Designing a minibinder against a roundworm galectin

The target is a galectin, a member of a family of sugar-binding proteins, from roundworms of the group Ascaridoidea. The sequence used here may be just one domain of it.

Target sequence: MPVTFEHERYNLSVPFTSSMHGLQDGQRVRIVGLPNADASHFTVNLRRGDNINFHFNPRFNQGCVVMNNREYGEWQAEEYINSVPFTPGKLFTLDLVCCCGSIEIHVDGHAVGKFAIRGDLNNVDGVEVEGDVHVHSLHYNI

Starting design, an 84-residue minibinder: MKYRIKSMLEVEETEELALSIRNVENPDDELYIYIEIVREDGIAKAKVQVQGPDGFEEYEIEDVETLEDALEEVLEDLGVELVN

Backbone model:
Amino acid sequence: MPVTFEHERYNLSVPFTSSMHGLQDGQRVRIVGLPNADASHFTVNLRRGDNINFHFNPRFNQGCVVMNNREYGEWQAEEYINSVPFTPGKLFTLDLVCCCGSIEIHVDGHAVGKFAIRGDLNNVDGVEVEGDVHVHSLHYNI
Amino acid sequence: MKYRIKSMLEVEETEELALSIRNVENPDDELYIYIEIVREDGIAKAKVQVQGPDGFEEYEIEDVETLEDALEEVLEDLGVELVN
Repeated sequence: MPVTFEHERYNLSVPFTSSMHGLQDGQRVRIVGLPNADASHFTVNLRRGDNINFHFNPRFNQGCVVMNNREYGEWQAEEYINSVPFTPGKLFTLDLVCCCGSIEIHVDGHAVGKFAIRGDLNNVDGVEVEGDVHVHSLHYNI
Repeated sequence: MKYRIKSMLEVEETEELALSIRNVENPDDELYIYIEIVREDGIAKAKVQVQGPDGFEEYEIEDVETLEDALEEVLEDLGVELVN
């Protein structure tokens, strides 16, 4: 397999933000993680400064995933996945795949949802993880 | 097969081990191993999760008292030799 991930980081202390240089079609952010045994929720954000271009928020306590963007301090229209494709205490591989103006969400190799980007992923400058999750590794192309 | 450790985190209080290893000859082959010692009815066993290019595997090892012994057995099962 080609060296598809240019950046790899391990055992990151949550919460963290890791710098990145945009996300182009065919590229992805991969997170290998372990939700805490008593996890209530966790969040992955693709940021541009104070803005959040893609907010991904699995909520075990509510049985859904909430997705959104945030511009100039204001959350926009929420979108949902009506189940949680993660299990507390079980390793997962999450891929956030940039494709044709959308993020396709894959968990353990299975597509579970998609979010049409309301801005531009080429200007994302950080990937942020918060909440009830241990991040074993973070991989991204640029 | 020979693998190099990329990261290892051991939590003694909860008897958990998280380990990332990568094949020295094939960098696309990375294994993420999680081991937890579970004590139930006076019996210790290891709960093992392995995630890699061939997918996810979850199983238990009976009669294993320590993370060290569990890891040795997991690596043997995977055919893994750890190198510097």

The site on the target combines strands and loops. The strands contribute Glu8, Val32, Leu34, Phe92, Thr93, His134, His136, Ser137 and His139, and the loops add Tyr10, Asn11, Gly89, Lys90, Leu91 and Asp108.

The structures here are computed, so every effect on binding is a prediction rather than a measurement. Each trial makes one edit to the binder and is compared with the baseline, the best design so far. Initially that is the starting design, whose placement on the target is too uncertain to assign contacts.

Trial 1, S20T in the binder's second strand, is predicted to destabilize the complex. Threonine keeps the hydroxyl of Ser20 and adds a methyl group close to the backbone. That bulk may be unwelcome, but neither version has a reliable placement in which to check.

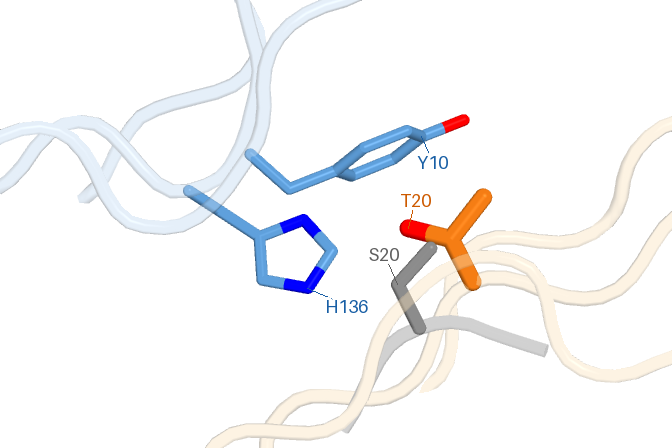
S20T is shown with the old side chain in gray, the new one in orange, and target Tyr10 and His136 in blue. Dashes in these pictures mark polar contacts in a single prediction; a bond that most other predictions lack is treated as absent in the text.

Trial 2 makes S20H at the same position, and it too is predicted to destabilize the complex. A small hydroxyl gives way to an imidazole ring, and the binder's position remains uncertain. Since threonine and histidine are both larger than serine, limited room is a reasonable inference.

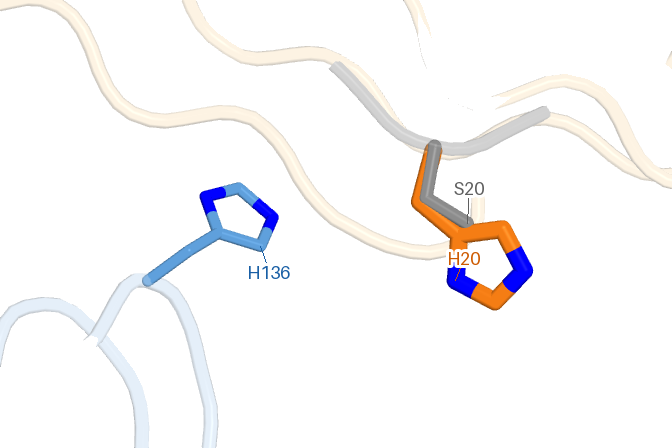
S20H appears with target His136, the old binder overlaid on the new pose.

In trial 3, R22N, further along the second strand, gives a less stable predicted complex. Asparagine can still form hydrogen bonds, but it lacks the reach and positive charge of Arg22. Either loss could matter, and there are no dependable contacts to distinguish them.

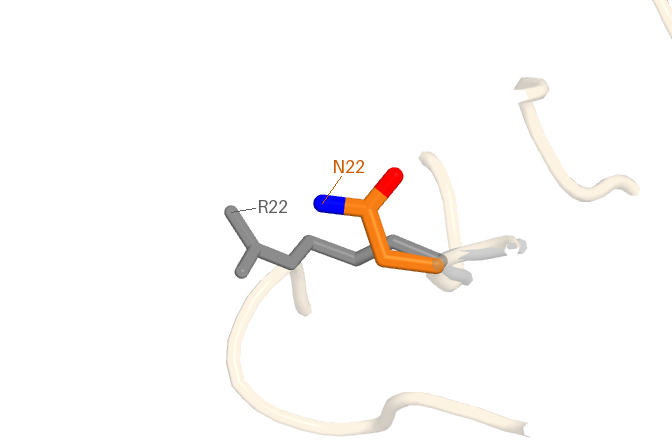
R22N is shown with the old binder overlaid on the new pose and no target residue near enough to draw.

Trial 4, L19I, leaves predicted stability about the same. This second-strand edit moves the branch point of a hydrophobic side chain, and the new Ile19 makes no consistent contact with the target. Side chains alternate between the faces of a strand, so this one may point away from the site. Leu19 stays.

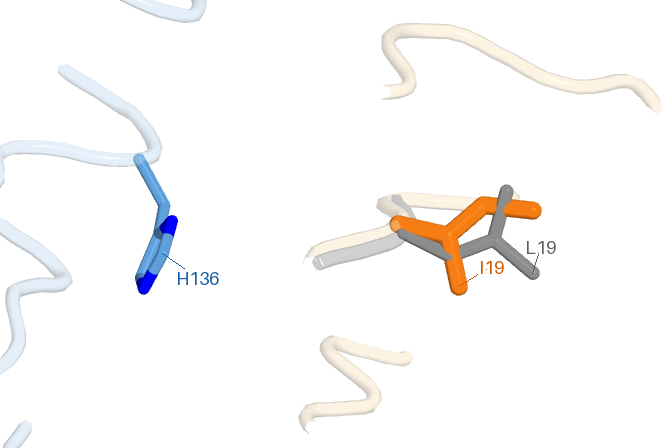
L19I is drawn alongside target His136.

Trial 5 moves to the third strand with E30F, which is predicted to destabilize the complex. The binder trades a carboxylate for a large nonpolar ring. Hydrophobic surface generally helps when it has a matching surface to bury against, and no well-defined fit emerges here.

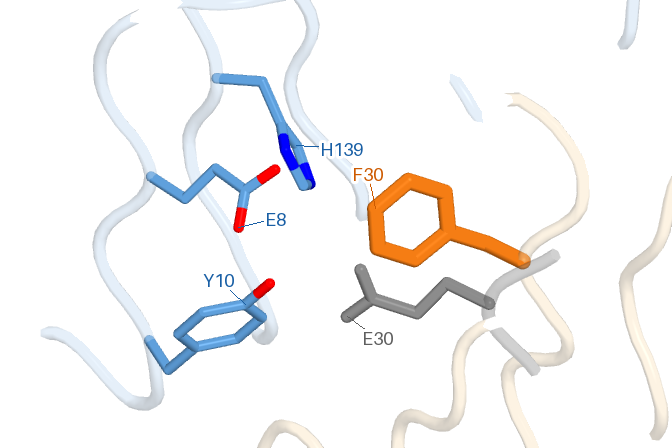
E30F is shown with target Glu8, Tyr10 and His139.

With E30I in trial 6, the prediction is again destabilization. The binder still has no settled orientation. Aromatic and aliphatic replacements both fare worse than Glu30, which suggests that this position prefers a polar side chain.

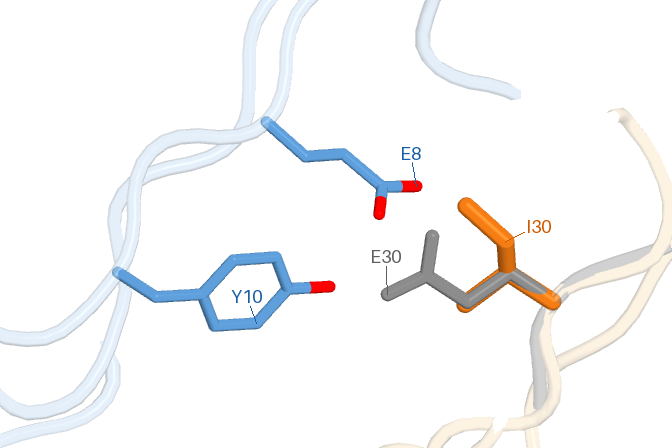
E30I appears with target Glu8 and Tyr10, the old binder superimposed on the new pose.

Trial 7, Y34F in the third strand, is predicted to be roughly neutral. Phe34 rests against target Leu34 and Leu91, a natural pairing of an aromatic ring with hydrophobic side chains. The tyrosine hydroxyl seems dispensable in this background, but removing it brings no clear gain, so the baseline keeps Tyr34.

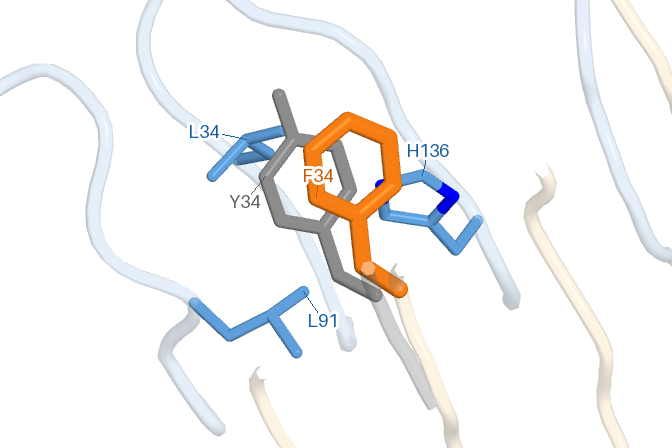
Y34F is drawn with target Leu34, Leu91 and His136.

Y32W, on the same strand, is predicted to destabilize the complex in trial 8. Tryptophan remains aromatic but is bulkier than Tyr32 and lacks its hydroxyl. Aromatic character alone appears insufficient, though the placement is too doubtful to say why.

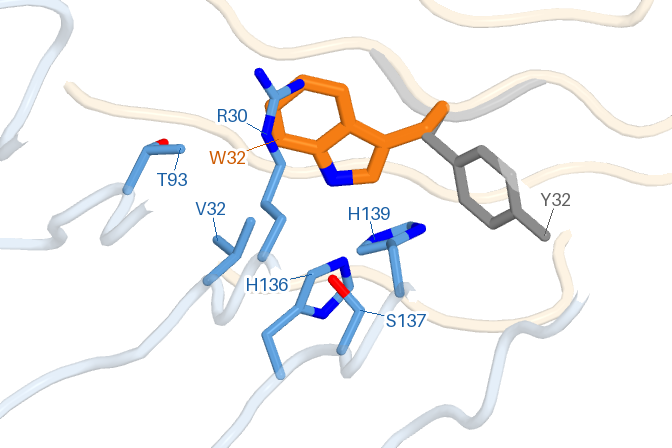
Y32W is shown among target Arg30, Val32, Thr93, His136, Ser137 and His139, with the old binder overlaid on the new pose.

Trial 9 makes E57Y in the fifth strand, and predicted stability hardly moves. Exchanging an acid for an aromatic ring leaves the binder's orientation unresolved, so there are no contacts to interpret. The edit is not kept.

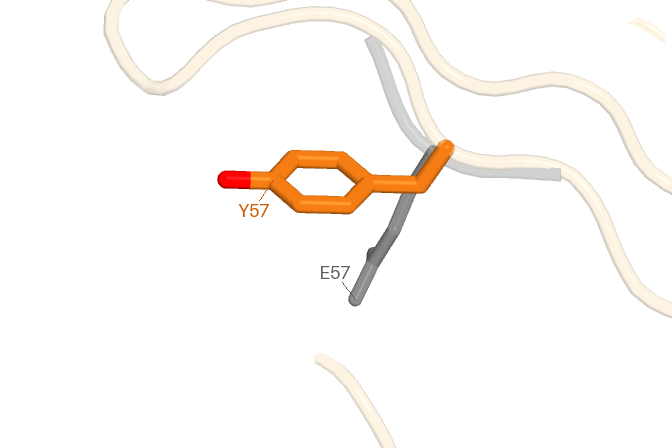
E57Y is shown with no target residue close enough to draw.

Trial 10, L9S in the first strand, also has little predicted effect on the complex. The new Ser9 only grazes target Asn11, which would fit a position at the rim of the interface. The baseline retains Leu9.

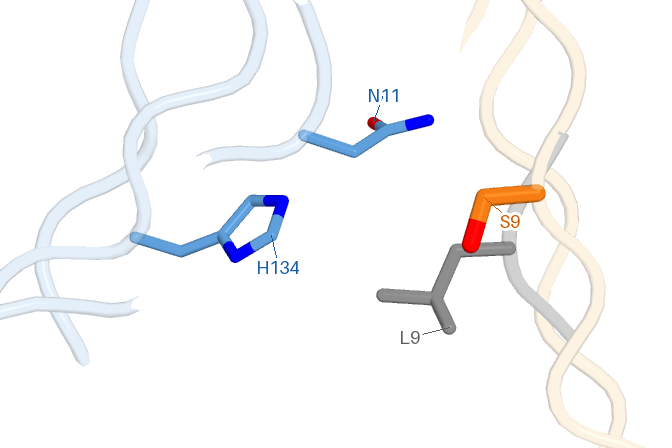
L9S appears with target Asn11 and His134.

In trial 11, F56D is predicted to destabilize the complex. This fifth-strand edit replaces a broad hydrophobic ring with a short, charged group that is costly to bury. Lost packing is a plausible cause, although neither design is placed firmly enough to confirm it.

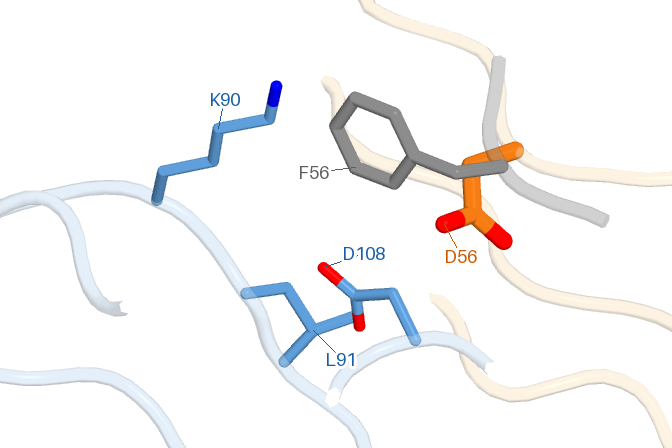
F56D is drawn with target Lys90, Leu91 and Asp108.

Trial 12 returns to the third strand with Y32E, and the modelled complex is destabilized. Glutamate removes the ring and adds a negative charge, again without a trustworthy placement. Together with Y32W, this suggests that the position suits tyrosine's particular combination of a moderate ring and a hydroxyl.

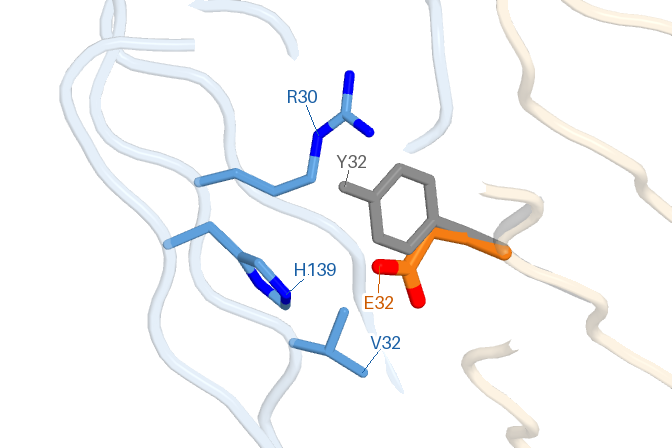
Y32E is shown with target Arg30, Val32 and His139, the old binder laid over the new pose.

Trial 13, Q49F in the fourth strand, is predicted to destabilize the complex. The amide of Gln49 can donate and accept hydrogen bonds, an ability phenylalanine lacks. That may be the cost, though no reliable contacts are available for either version. The baseline is still the starting design.

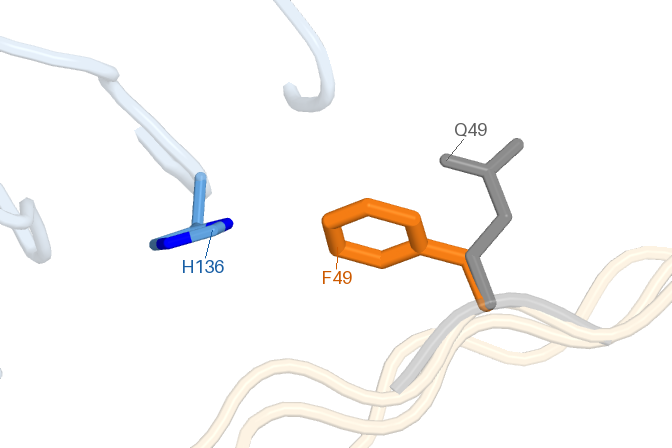
Q49F appears with target His136, the old binder superimposed on the new pose.

Trial 14 makes S20A in the second strand, and this edit is predicted to stabilize the complex. Where the serine version has no clear placement, Ala20 sits against target Tyr10. A methyl group can approach an aromatic ring closely without burying a hydroxyl. The inference that this spot favors something small and nonpolar also fits the threonine and histidine results. S20A joins the baseline.

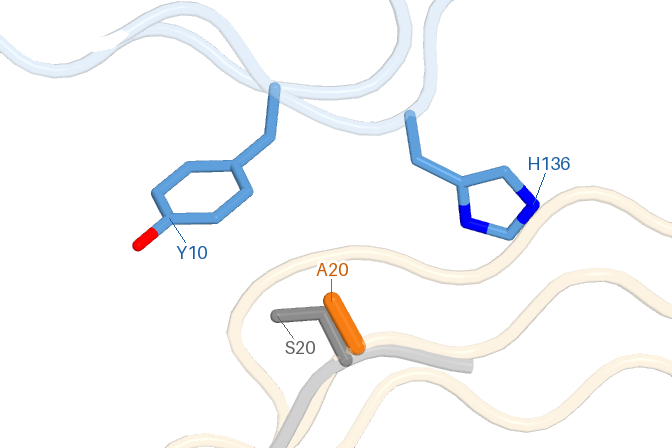
S20A is drawn with target Tyr10 and His136.

In trial 15, S7M in the first strand is predicted to stabilize the complex by a large margin. Ser7 touches only target Tyr10, whereas Met7 keeps that contact and extends to target Asn11 and His136. Methionine is long, flexible and largely nonpolar, so it probably fills space between the target's loop and strand that serine cannot reach. The baseline now carries S7M and S20A.

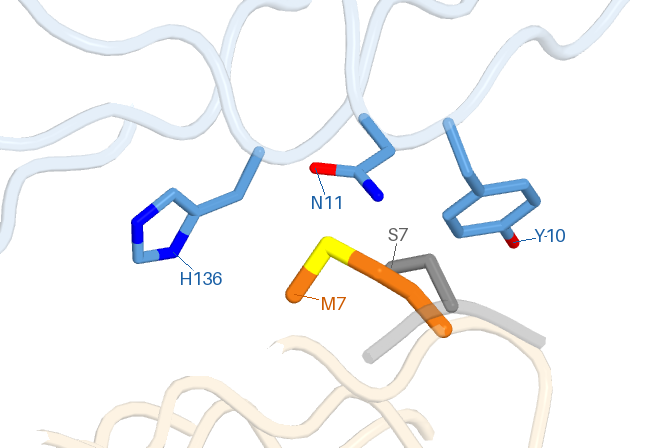
S7M is shown with target Tyr10, Asn11 and His136.

Trial 16, Y34I in the third strand, strongly destabilizes the predicted complex. Binder Tyr34 lies against both Leu34 and Leu91 of the target, while Ile34 retains only Leu91. Isoleucine is hydrophobic but apparently too short to span the patch. Phenylalanine reaches both leucines and is neutral in the earlier background of trial 7, which points to the ring as the important feature. Tyr34 stays.

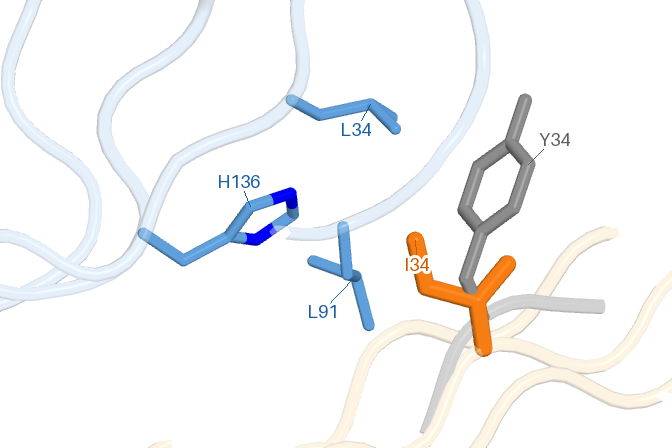
Y34I appears with target Leu34, Leu91 and His136.

A18H, in the second strand, is predicted to stabilize the complex in trial 17. Ala18 scarcely reaches target His136, but His18 packs against target His134 and His136 and forms a hydrogen bond to the latter. Imidazole offers both a flat surface and polar nitrogens, which likely suits this histidine-lined part of the site. A18H is carried forward with S7M and S20A.

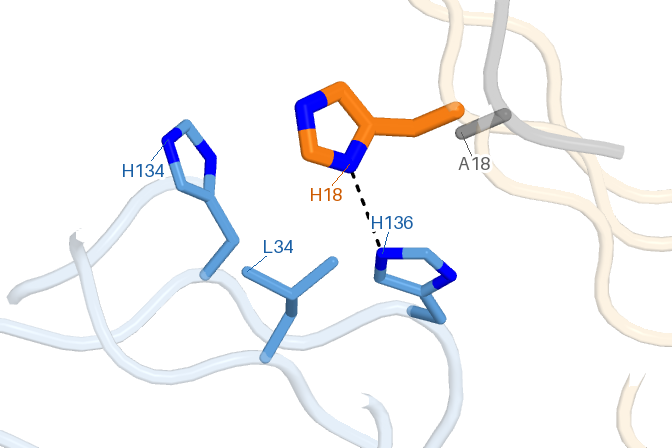
A18H is drawn with target Leu34, His134 and His136.

Trial 18 makes K6L in the first strand and is predicted to destabilize the complex. Lys6 forms a salt bridge with target Glu8 and lies against target Tyr10. Leu6 keeps the Tyr10 contact and gains a backbone hydrogen bond to target Asn11, but the salt bridge is gone. Elsewhere, binder Tyr32 picks up a hydrogen bond to target His139. The new bonds apparently do not make up for the lost charge pair, and Lys6 is retained.

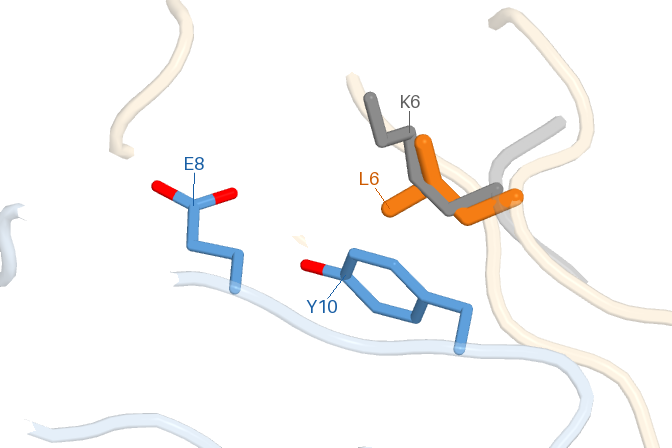
K6L is shown with target Glu8 and Tyr10.

The best design overall combines S7M, A18H and S20A. It is predicted to form a far more stable complex than the starting design, and its interface is modelled with confidence.

Final sequence: MKYRIKMMLEVEETEELHLAIRNVENPDDELYIYIEIVREDGIAKAKVQVQGPDGFEEYEIEDVETLEDALEEVLEDLGVELVN

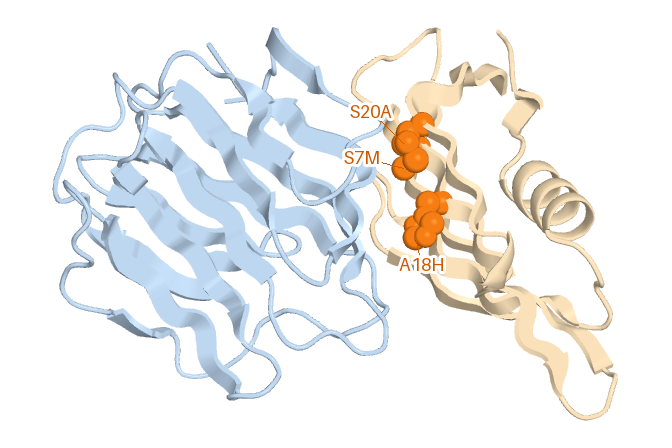
The whole final complex is shown with the target in pale blue, the binder in pale orange, and the side chains changed by S7M, A18H and S20A as orange spheres.

The predictions favor a binder that fits closely around target Tyr10 and His136. On the binder, that means a small nonpolar side chain at position 20, a long flexible one such as methionine at 7, and a ring that can form hydrogen bonds, such as histidine, at 18. Size has to be judged position by position, since extra bulk helps at 7 and 18 but appears to hurt at 20.

Near target Glu8, the models favor positive charge. In the final complex, binder Lys6 and Arg22 both form salt bridges with it, while binder Arg22 and Glu30 form hydrogen bonds to target Tyr10. Glu30 also sits close to the like charge of target Glu8, yet both nonpolar replacements fare worse in the starting design, so its hydrogen bond may be worth preserving.

Aromatic and polar side chains cover the rest of the modelled site. Binder Tyr34 spans target Leu34 and Leu91. Binder Tyr32 rests on target Val32, His136 and Ser137, with a hydrogen bond to Ser137, and binder Phe56 lies against target Lys90. Binder Gln49 forms hydrogen bonds to the target backbone at Gly89 and Leu91, and binder Gln51, which no trial tests, forms one to target Thr93. These contacts offer likely reasons for several early losses, though those trials have no reliable placement of their own.

For this target, then, the predictions favor keeping aromatic rings at binder positions 34 and 56, tyrosine at 32, positive charges at 6 and 22, and polar groups at 30 and 49. They argue against enlarging position 20, trading those charged or polar side chains for hydrophobic ones, and especially replacing the ring at 34 with a shorter branched side chain.